# Mutating a minibinder against a Roadblock/LAMTOR2 domain

The target is a Roadblock/LAMTOR2 domain-containing protein from Candidatus Marsarchaeota, possibly just one domain of it.

Target sequence: MASFEKLENALKSLIDKDTILALLIDRYGTLIISAGRTDLPKESLAKLASLIGGSSIRFAEVAGFERPKKILVDYERFTLLLVFTGKKYDLVVISSGRVELVTKRLEEISRLVP

Its site combines a helical face, running from K47 to R58, with strand residues I25 and D90 and loop residues including D26, R27, Y28, T30, R67, P68 and F84. The binder has 78 residues and approaches with helix 1, helix 3 and the loop that follows.

Starting binder: SMTNAEAILAGATPYMKALKAADNEKERKKAGKEQIKLFKVRAKEHKKKSKDKSLTLEEVIAIGLLALDAVDAYVNFN

Predicted starting complex, target first:
Amino acid sequence: MASFEKLENALKSLIDKDTILALLIDRYGTLIISAGRTDLPKESLAKLASLIGGSSIRFAEVAGFERPKKILVDYERFTLLLVFTGKKYDLVVISSGRVELVTKRLEEISRLVP
Amino acid sequence: SMTNAEAILAGATPYMKALKAADNEKERKKAGKEQIKLFKVRAKEHKKKSKDKSLTLEEVIAIGLLALDAVDAYVNFN
Repeated sequence: MASFEKLENALKSLIDKDTILALLIDRYGTLIISAGRTDLPKESLAKLASLIGGSSIRFAEVAGFERPKKILVDYERFTLLLVFTGKKYDLVVISSGRVELVTKRLEEISRLVP
Repeated sequence: SMTNAEAILAGATPYMKALKAADNEKERKKAGKEQIKLFKVRAKEHKKKSKDKSLTLEEVIAIGLLALDAVDAYVNFN
């Protein structure tokens, strides 16, 4: 309730010319909160992000690695960033901005995630 | 008609929903097994109708099962 409103406002604060989409998703690939461009297929992107997340978790298990903390996919114009919060929901961002700054902001926002 | 990529992913949403609706681990495993059987049936129907020759039925099923395994990994993370 109050934490959801604060979290939604935090996600909206990410949106600018470079950062075009920010999502909160659950472990079933369900879209919980979105901010940014409304013409993007955000529900489908949430499900695809969950598949990417699940694949990285399985990869870590097979390889004998620790739990993944984040995923970065670098496209020509945009970067997909998925941050595993360690909580019930995870964060997804699509941005052409400076990756280091976006990542830092998402890690700060992750502290608000229930 | 569906592409192979669409057919591969077609089981993911009903799988996610079935796992989310389950009351406990036993029912979740049972629901997952039933959805895997349904996915295989849909994949066979897809290959009967499809003109998309990029993958065989076996490849569609194998890749689709990896997608369902990714759902399991995410659902059970933590």

All structures and outcomes here are computed, and none has been tested in the laboratory. Every mutation is in the binder, and each variant is compared with the working design, the best one so far.

## T13→I

What does T13→I do in helix 1? Computed binding goes up, and this variant becomes the working design. T13 packed against the target's K47 and hydrogen-bonded to it, whereas isoleucine only grazes it. The contacts do not explain the gain, though isoleucine's greater tolerance for a helix may contribute.

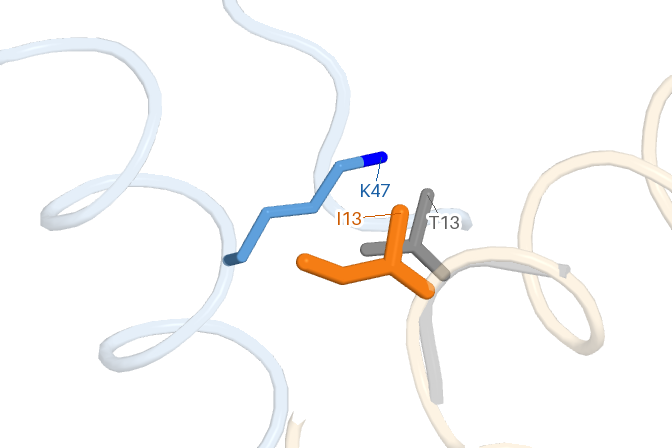
T13→I beside the target's K47, with the old side chain gray, the new one orange and target residues blue. In every panel, a dashed line is a polar contact in that particular model; the text follows the consensus of the predictions, so the two can differ.

## L19→Y and F77→Y

How do tyrosines fare at helix 1 position 19 and loop position 77? The pair is predicted to be strongly deleterious. Y19 meets the target's Y28, as leucine did. Y77 hydrogen-bonds to the backbone of target P68 but gives up packing on P68 and F84. Elsewhere, binder D72 gains a salt bridge to target R58, while binder Y74 loses target I25. Neither mutation can be blamed alone.

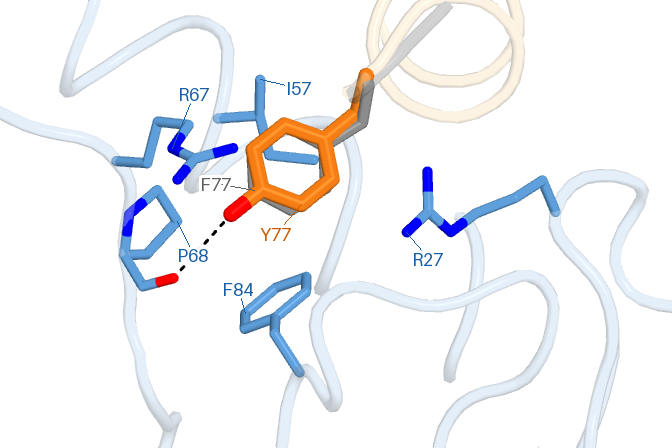
F77→Y among target residues R27, I57, R67, P68 and F84.

## F77→P

What follows from F77→P in the loop? The modelled interface deteriorates. F77 lay against the target's R27, I57, R67, P68 and F84, with a backbone hydrogen bond to R27. Proline keeps only the R67 contact, probably because its small, constrained ring cannot fill the same space.

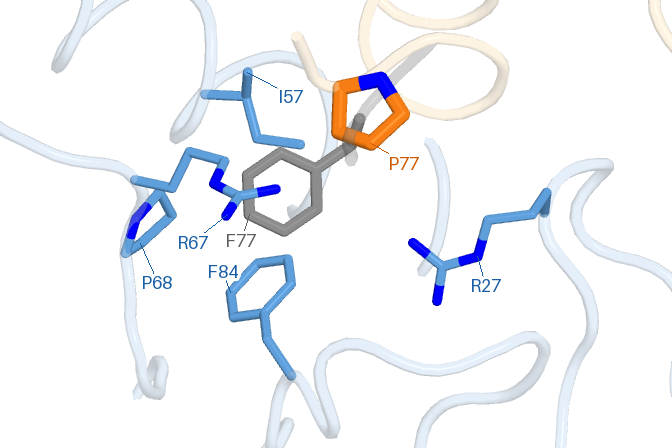
F77→P with target residues R27, I57, R67, P68 and F84.

## A73→H and V75→M

What happens with A73→H and V75→M in helix 3? The calculation strongly disfavors them and finds no reliable bound arrangement. A73 sat against the target's G54, I57 and R58, and V75 against its Y28. Histidine may be too bulky for the alanine's spot, but methionine could also be responsible.

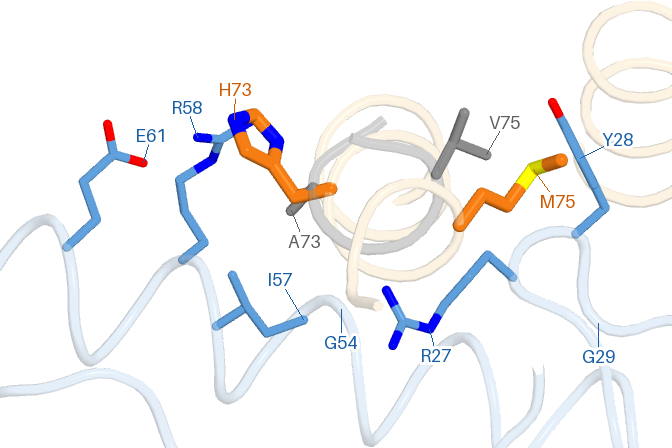
A73→H and V75→M laid onto the earlier design's pose, near target residues Y28, G54, I57 and R58.

## L9→I

Does L9→I in helix 1 matter? It is predicted to be neutral and is not kept. Both side chains rest on the target's L48, so this hydrophobic contact seems indifferent to where the side chain branches.

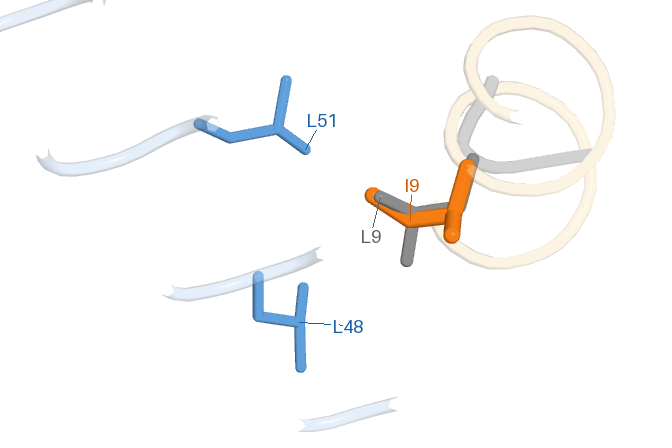
L9→I beside target residues L48 and L51.

## Y74→E

What is the effect of Y74→E in helix 3? Computed binding falls sharply, leaving no dependable pose. Y74 packed against the target's I25, R27, S50, G54, I57 and F84 and hydrogen-bonded to its D90. Glutamate lacks the ring and would probably bring an unwelcome negative charge toward that aspartate.

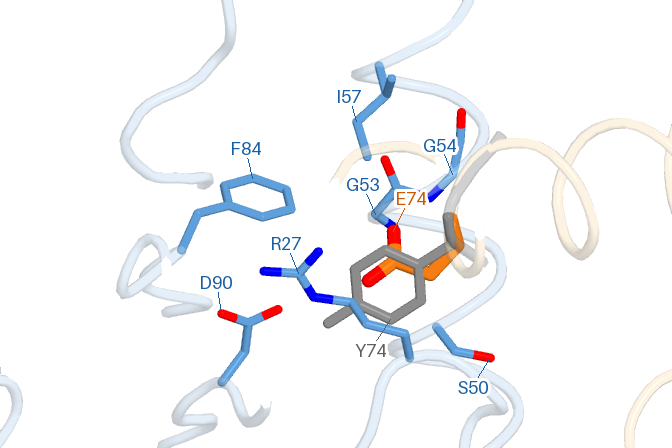
Y74→E laid onto the earlier design's pose, near target residues R27, S50, I57, F84 and D90.

## A70→L

How does A70→L in helix 3 compare? Predicted binding is about the same, and the working design stands. Alanine touched the target's G54, and leucine also reaches S55 and R58. Meanwhile, binder Y74 trades target I57 for G53. There appears to be room here, but added contact brings no clear reward.

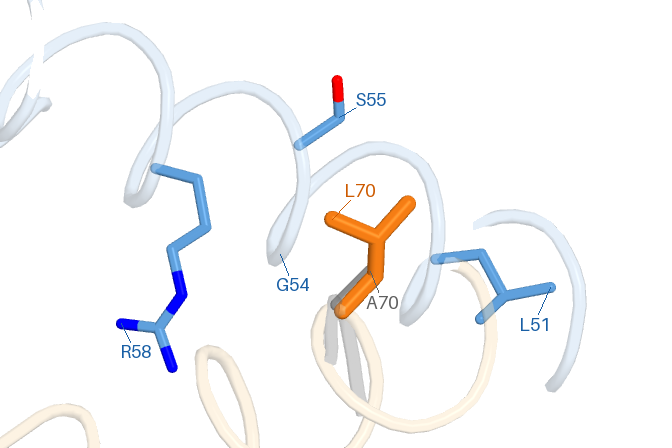
A70→L with target residues L51, G54, S55 and R58.

## M16→E and K20→R

What comes of M16→E and K20→R in helix 1? The variant is a far poorer predicted binder, with no trustworthy placement. M16 packed on the target's Y28, K47 and L51, while K20 engaged its D26, Y28 and T30. Arginine preserves a positive charge, so glutamate at a largely hydrophobic contact is the likelier culprit, although the two are not separated.

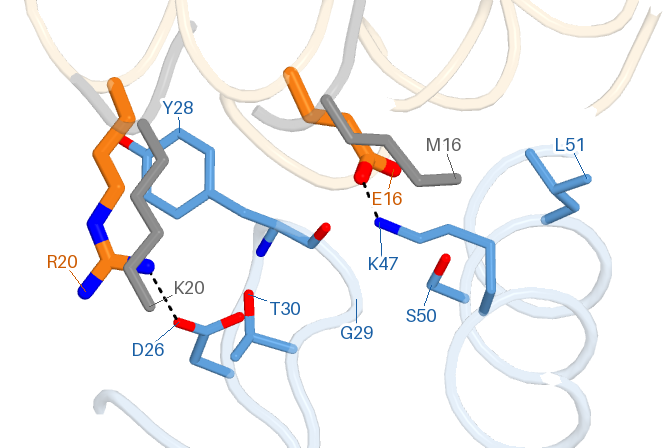
M16→E and K20→R near target residues D26, Y28, T30, K47 and L51.

## Y74→D

What does Y74→D do in helix 3? It is predicted to be highly deleterious, and the binder's position becomes uncertain. Aspartate, like glutamate, can replace neither the ring's broad packing nor the hydroxyl's donation of a hydrogen bond to target D90. Losing these features while adding a negative charge plausibly explains both results.

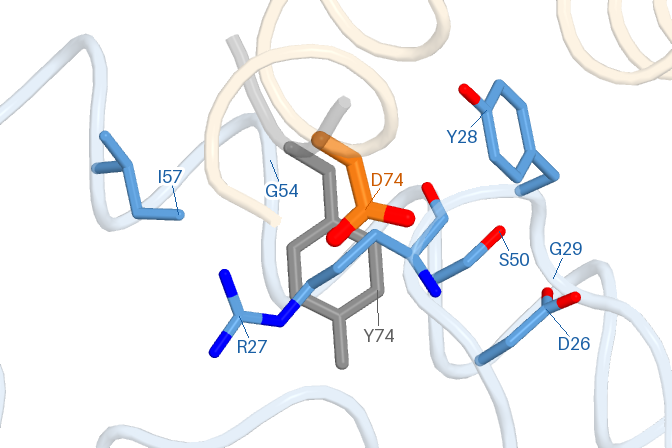
Y74→D laid onto the earlier design's pose, near target residues R27, S50, G54 and I57.

## K20→R and F77→Y

How do K20→R in helix 1 and F77→Y in the loop fare together? Computed binding goes down. R20 keeps the salt bridge to target D26, the packing on Y28 and the hydrogen bond to T30. Y77 retains phenylalanine's contacts and adds a hydrogen bond to the backbone of target P68. The contacts do not account for the decline, and either mutation could cause it.

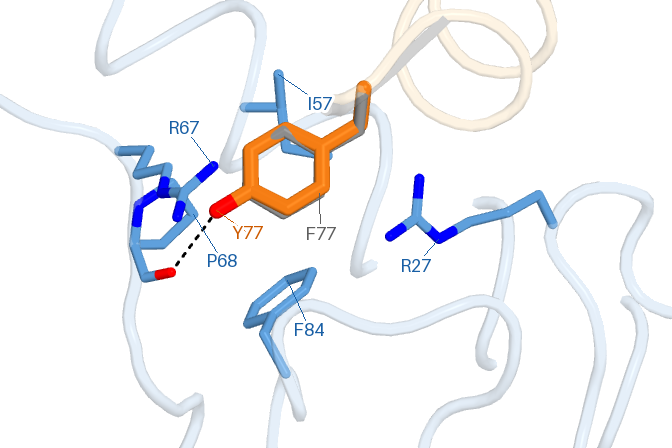
F77→Y beside target residues R27, I57, R67, P68 and F84.

## K17→E

What happens when K17→E reverses a charge in helix 1? The modelled interface improves, and the mutation joins the working design. K17 had no consistent contact with the target, whereas E17 forms a salt bridge to target K47. Replacing a like charge with an opposite one near that lysine is a plausible reason.

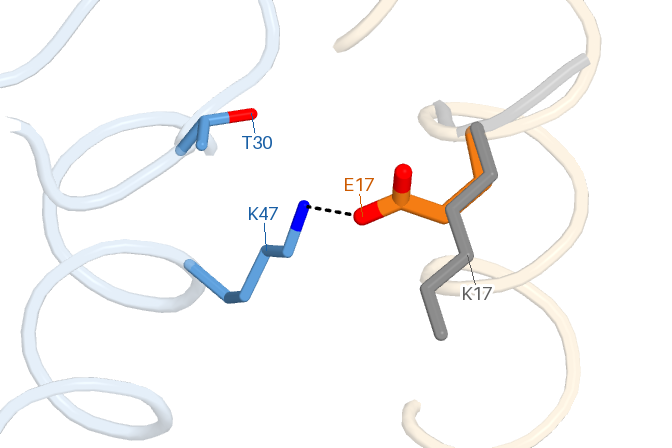
K17→E near target residues T30 and K47.

## M16→K and A73→Y

What is the result of M16→K in helix 1 with A73→Y in helix 3? They are heavily disfavored by the calculation, which cannot place the binder with confidence. Lysine would put a positive charge where methionine touched the target's K47 and L51. Tyrosine would put a large ring where alanine fitted against target G54. Either could be disruptive.

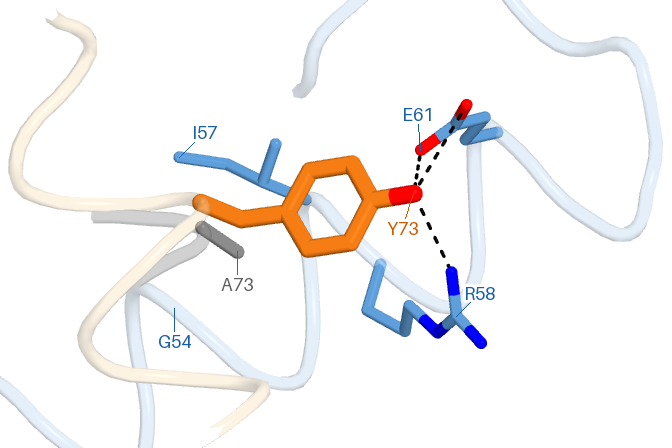
A73→Y near target residues G54, I57, R58 and E61.

## I13→T

What does I13→T do now that binder E17 is present? The variant is a poorer predicted binder, so isoleucine stays. Both residues pack on the target's K47, and threonine does not recover its original hydrogen bond. Isoleucine is thus preferred in both backgrounds, perhaps for its hydrophobicity or its fit in a helix.

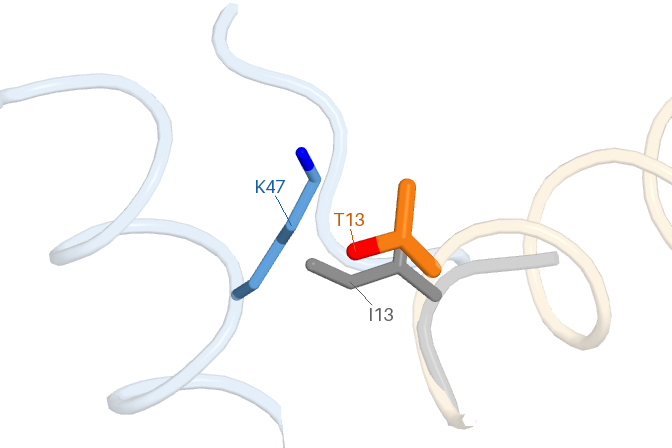
I13→T beside the target's K47.

## A7→F

Does A7→F in helix 1 make a difference? The calculation treats it as neutral, and it is not adopted. Neither residue has a lasting contact with the target, so the ring apparently finds nothing there to pack against. Binder I13 loses its contact with target K47 at no evident cost.

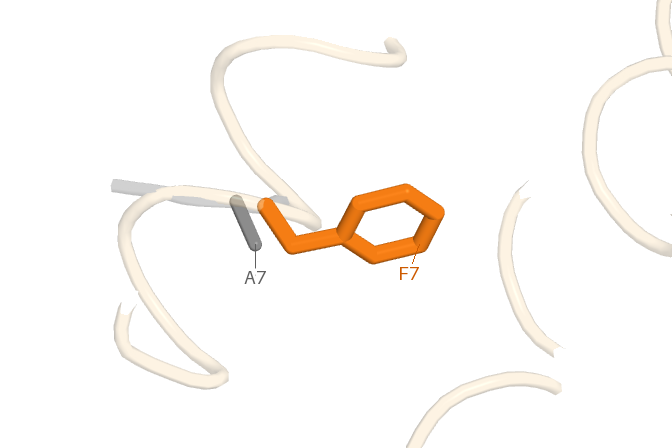
A7→F, with no target residue close enough to be drawn.

## A70→F

How does A70→F in helix 3 fare? Computed binding hardly changes, and the working design keeps alanine. Like leucine, phenylalanine extends the contact from target G54 to S55 and R58, while binder Y74 shifts from target I57 to G53. Even an aromatic ring seems to fit without clearly helping.

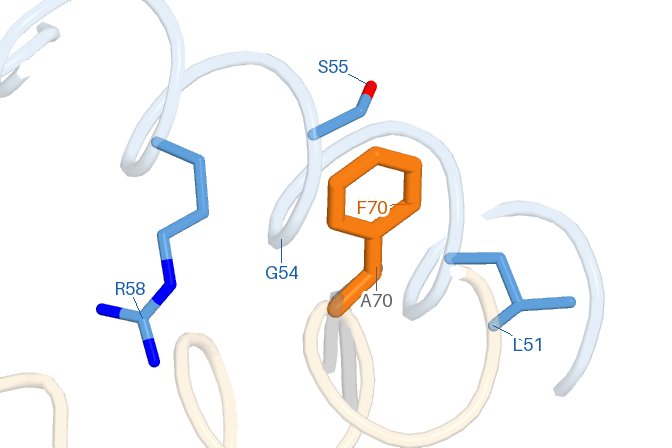
A70→F with target residues L51, G54, S55 and R58.

## K20→I

What follows from K20→I in helix 1? The modelled interface deteriorates badly, and no convincing pose remains. Lysine made a salt bridge to the target's D26, hydrogen-bonded to T30 and lay along Y28. Isoleucine's side chain can make neither polar interaction, which probably explains the loss.

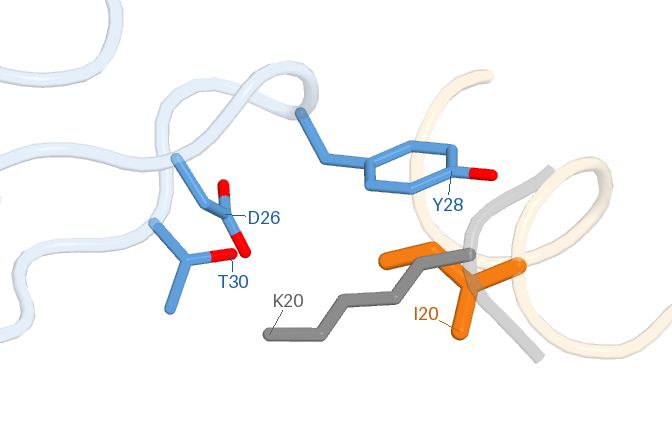
K20→I near target residues D26, Y28 and T30.

## K20→F

What does an aromatic ring do there, with K20→F? Predicted binding drops steeply. F20 still packs on the target's Y28, but the salt bridge to D26 and the hydrogen bond to T30 are gone. Together with the isoleucine result, this suggests that hydrophobic packing cannot replace lysine's charged tip.

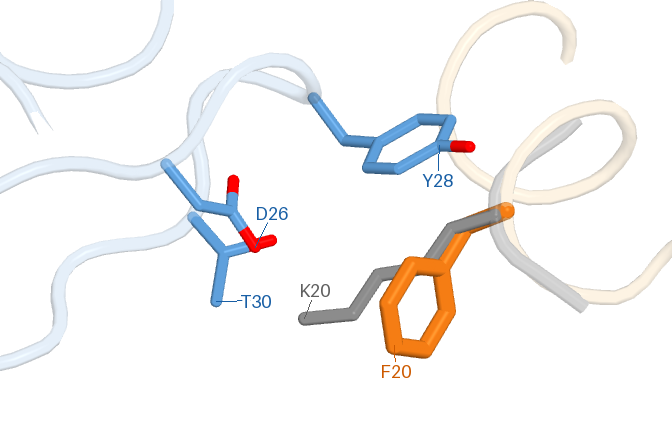
K20→F near target residues D26, Y28 and T30.

## P14→D and A70→F

What happens with P14→D in helix 1 and A70→F in helix 3? The pair is predicted to be beneficial, and both enter the working design. F70 again reaches the target's G54, S55 and R58, while neither P14 nor D14 touches the target consistently. Since A70→F alone was neutral, the gain seems to need P14→D, whether by itself or in combination. Contacts do not explain it, but removing proline may change how helix 1 sits.

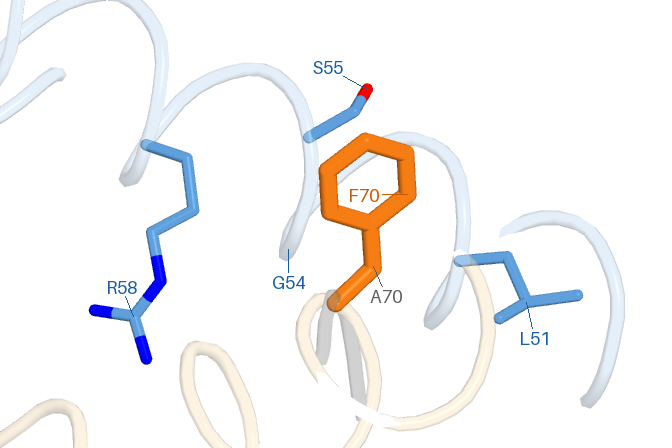
A70→F among target residues L51, G54, S55 and R58.

## The resulting design

The best design carries T13→I, P14→D, K17→E and A70→F. It is a far better predicted binder than the start, with a confidently modelled interface.

Final binder: SMTNAEAILAGAIDYMEALKAADNEKERKKAGKEQIKLFKVRAKEHKKKSKDKSLTLEEVIAIGLLALDFVDAYVNFN

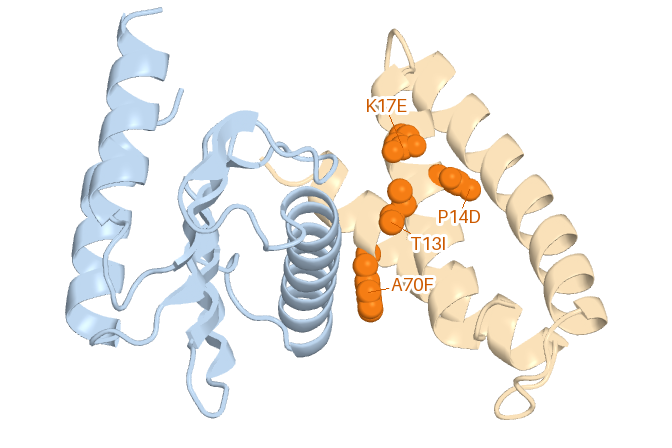
The final complex, with the target pale blue, the binder pale orange and side chains that differ from the start as orange spheres.

## What this target wants from a binder

The predictions favor a tyrosine at binder position 74, packed among target I25, R27 and F84 and hydrogen-bonded to D90. They also favor phenylalanine at 77, against target I57, R67, P68 and F84, and lysine at 20, reaching target D26 and T30. Acidic residues at 74, proline at 77 and hydrophobic replacements at 20 are all disfavored.

Binder M16, L19 and V75 surround the target's Y28, and the small A73 fits against its G54. These are best retained, particularly an uncharged 16 and a small 73, although all were changed only in pairs. The same caution applies to the case against R20 and Y77.

In helix 1, the calculation prefers isoleucine to threonine at 13 and glutamate to lysine at 17, though E17's salt bridge to target K47 is not a steady feature of the final model. Aspartate at 14 is favored alongside F70. Binder positions 7, 9 and 70 tolerate the hydrophobic replacements tried, but extra bulk alone brings no predicted gain.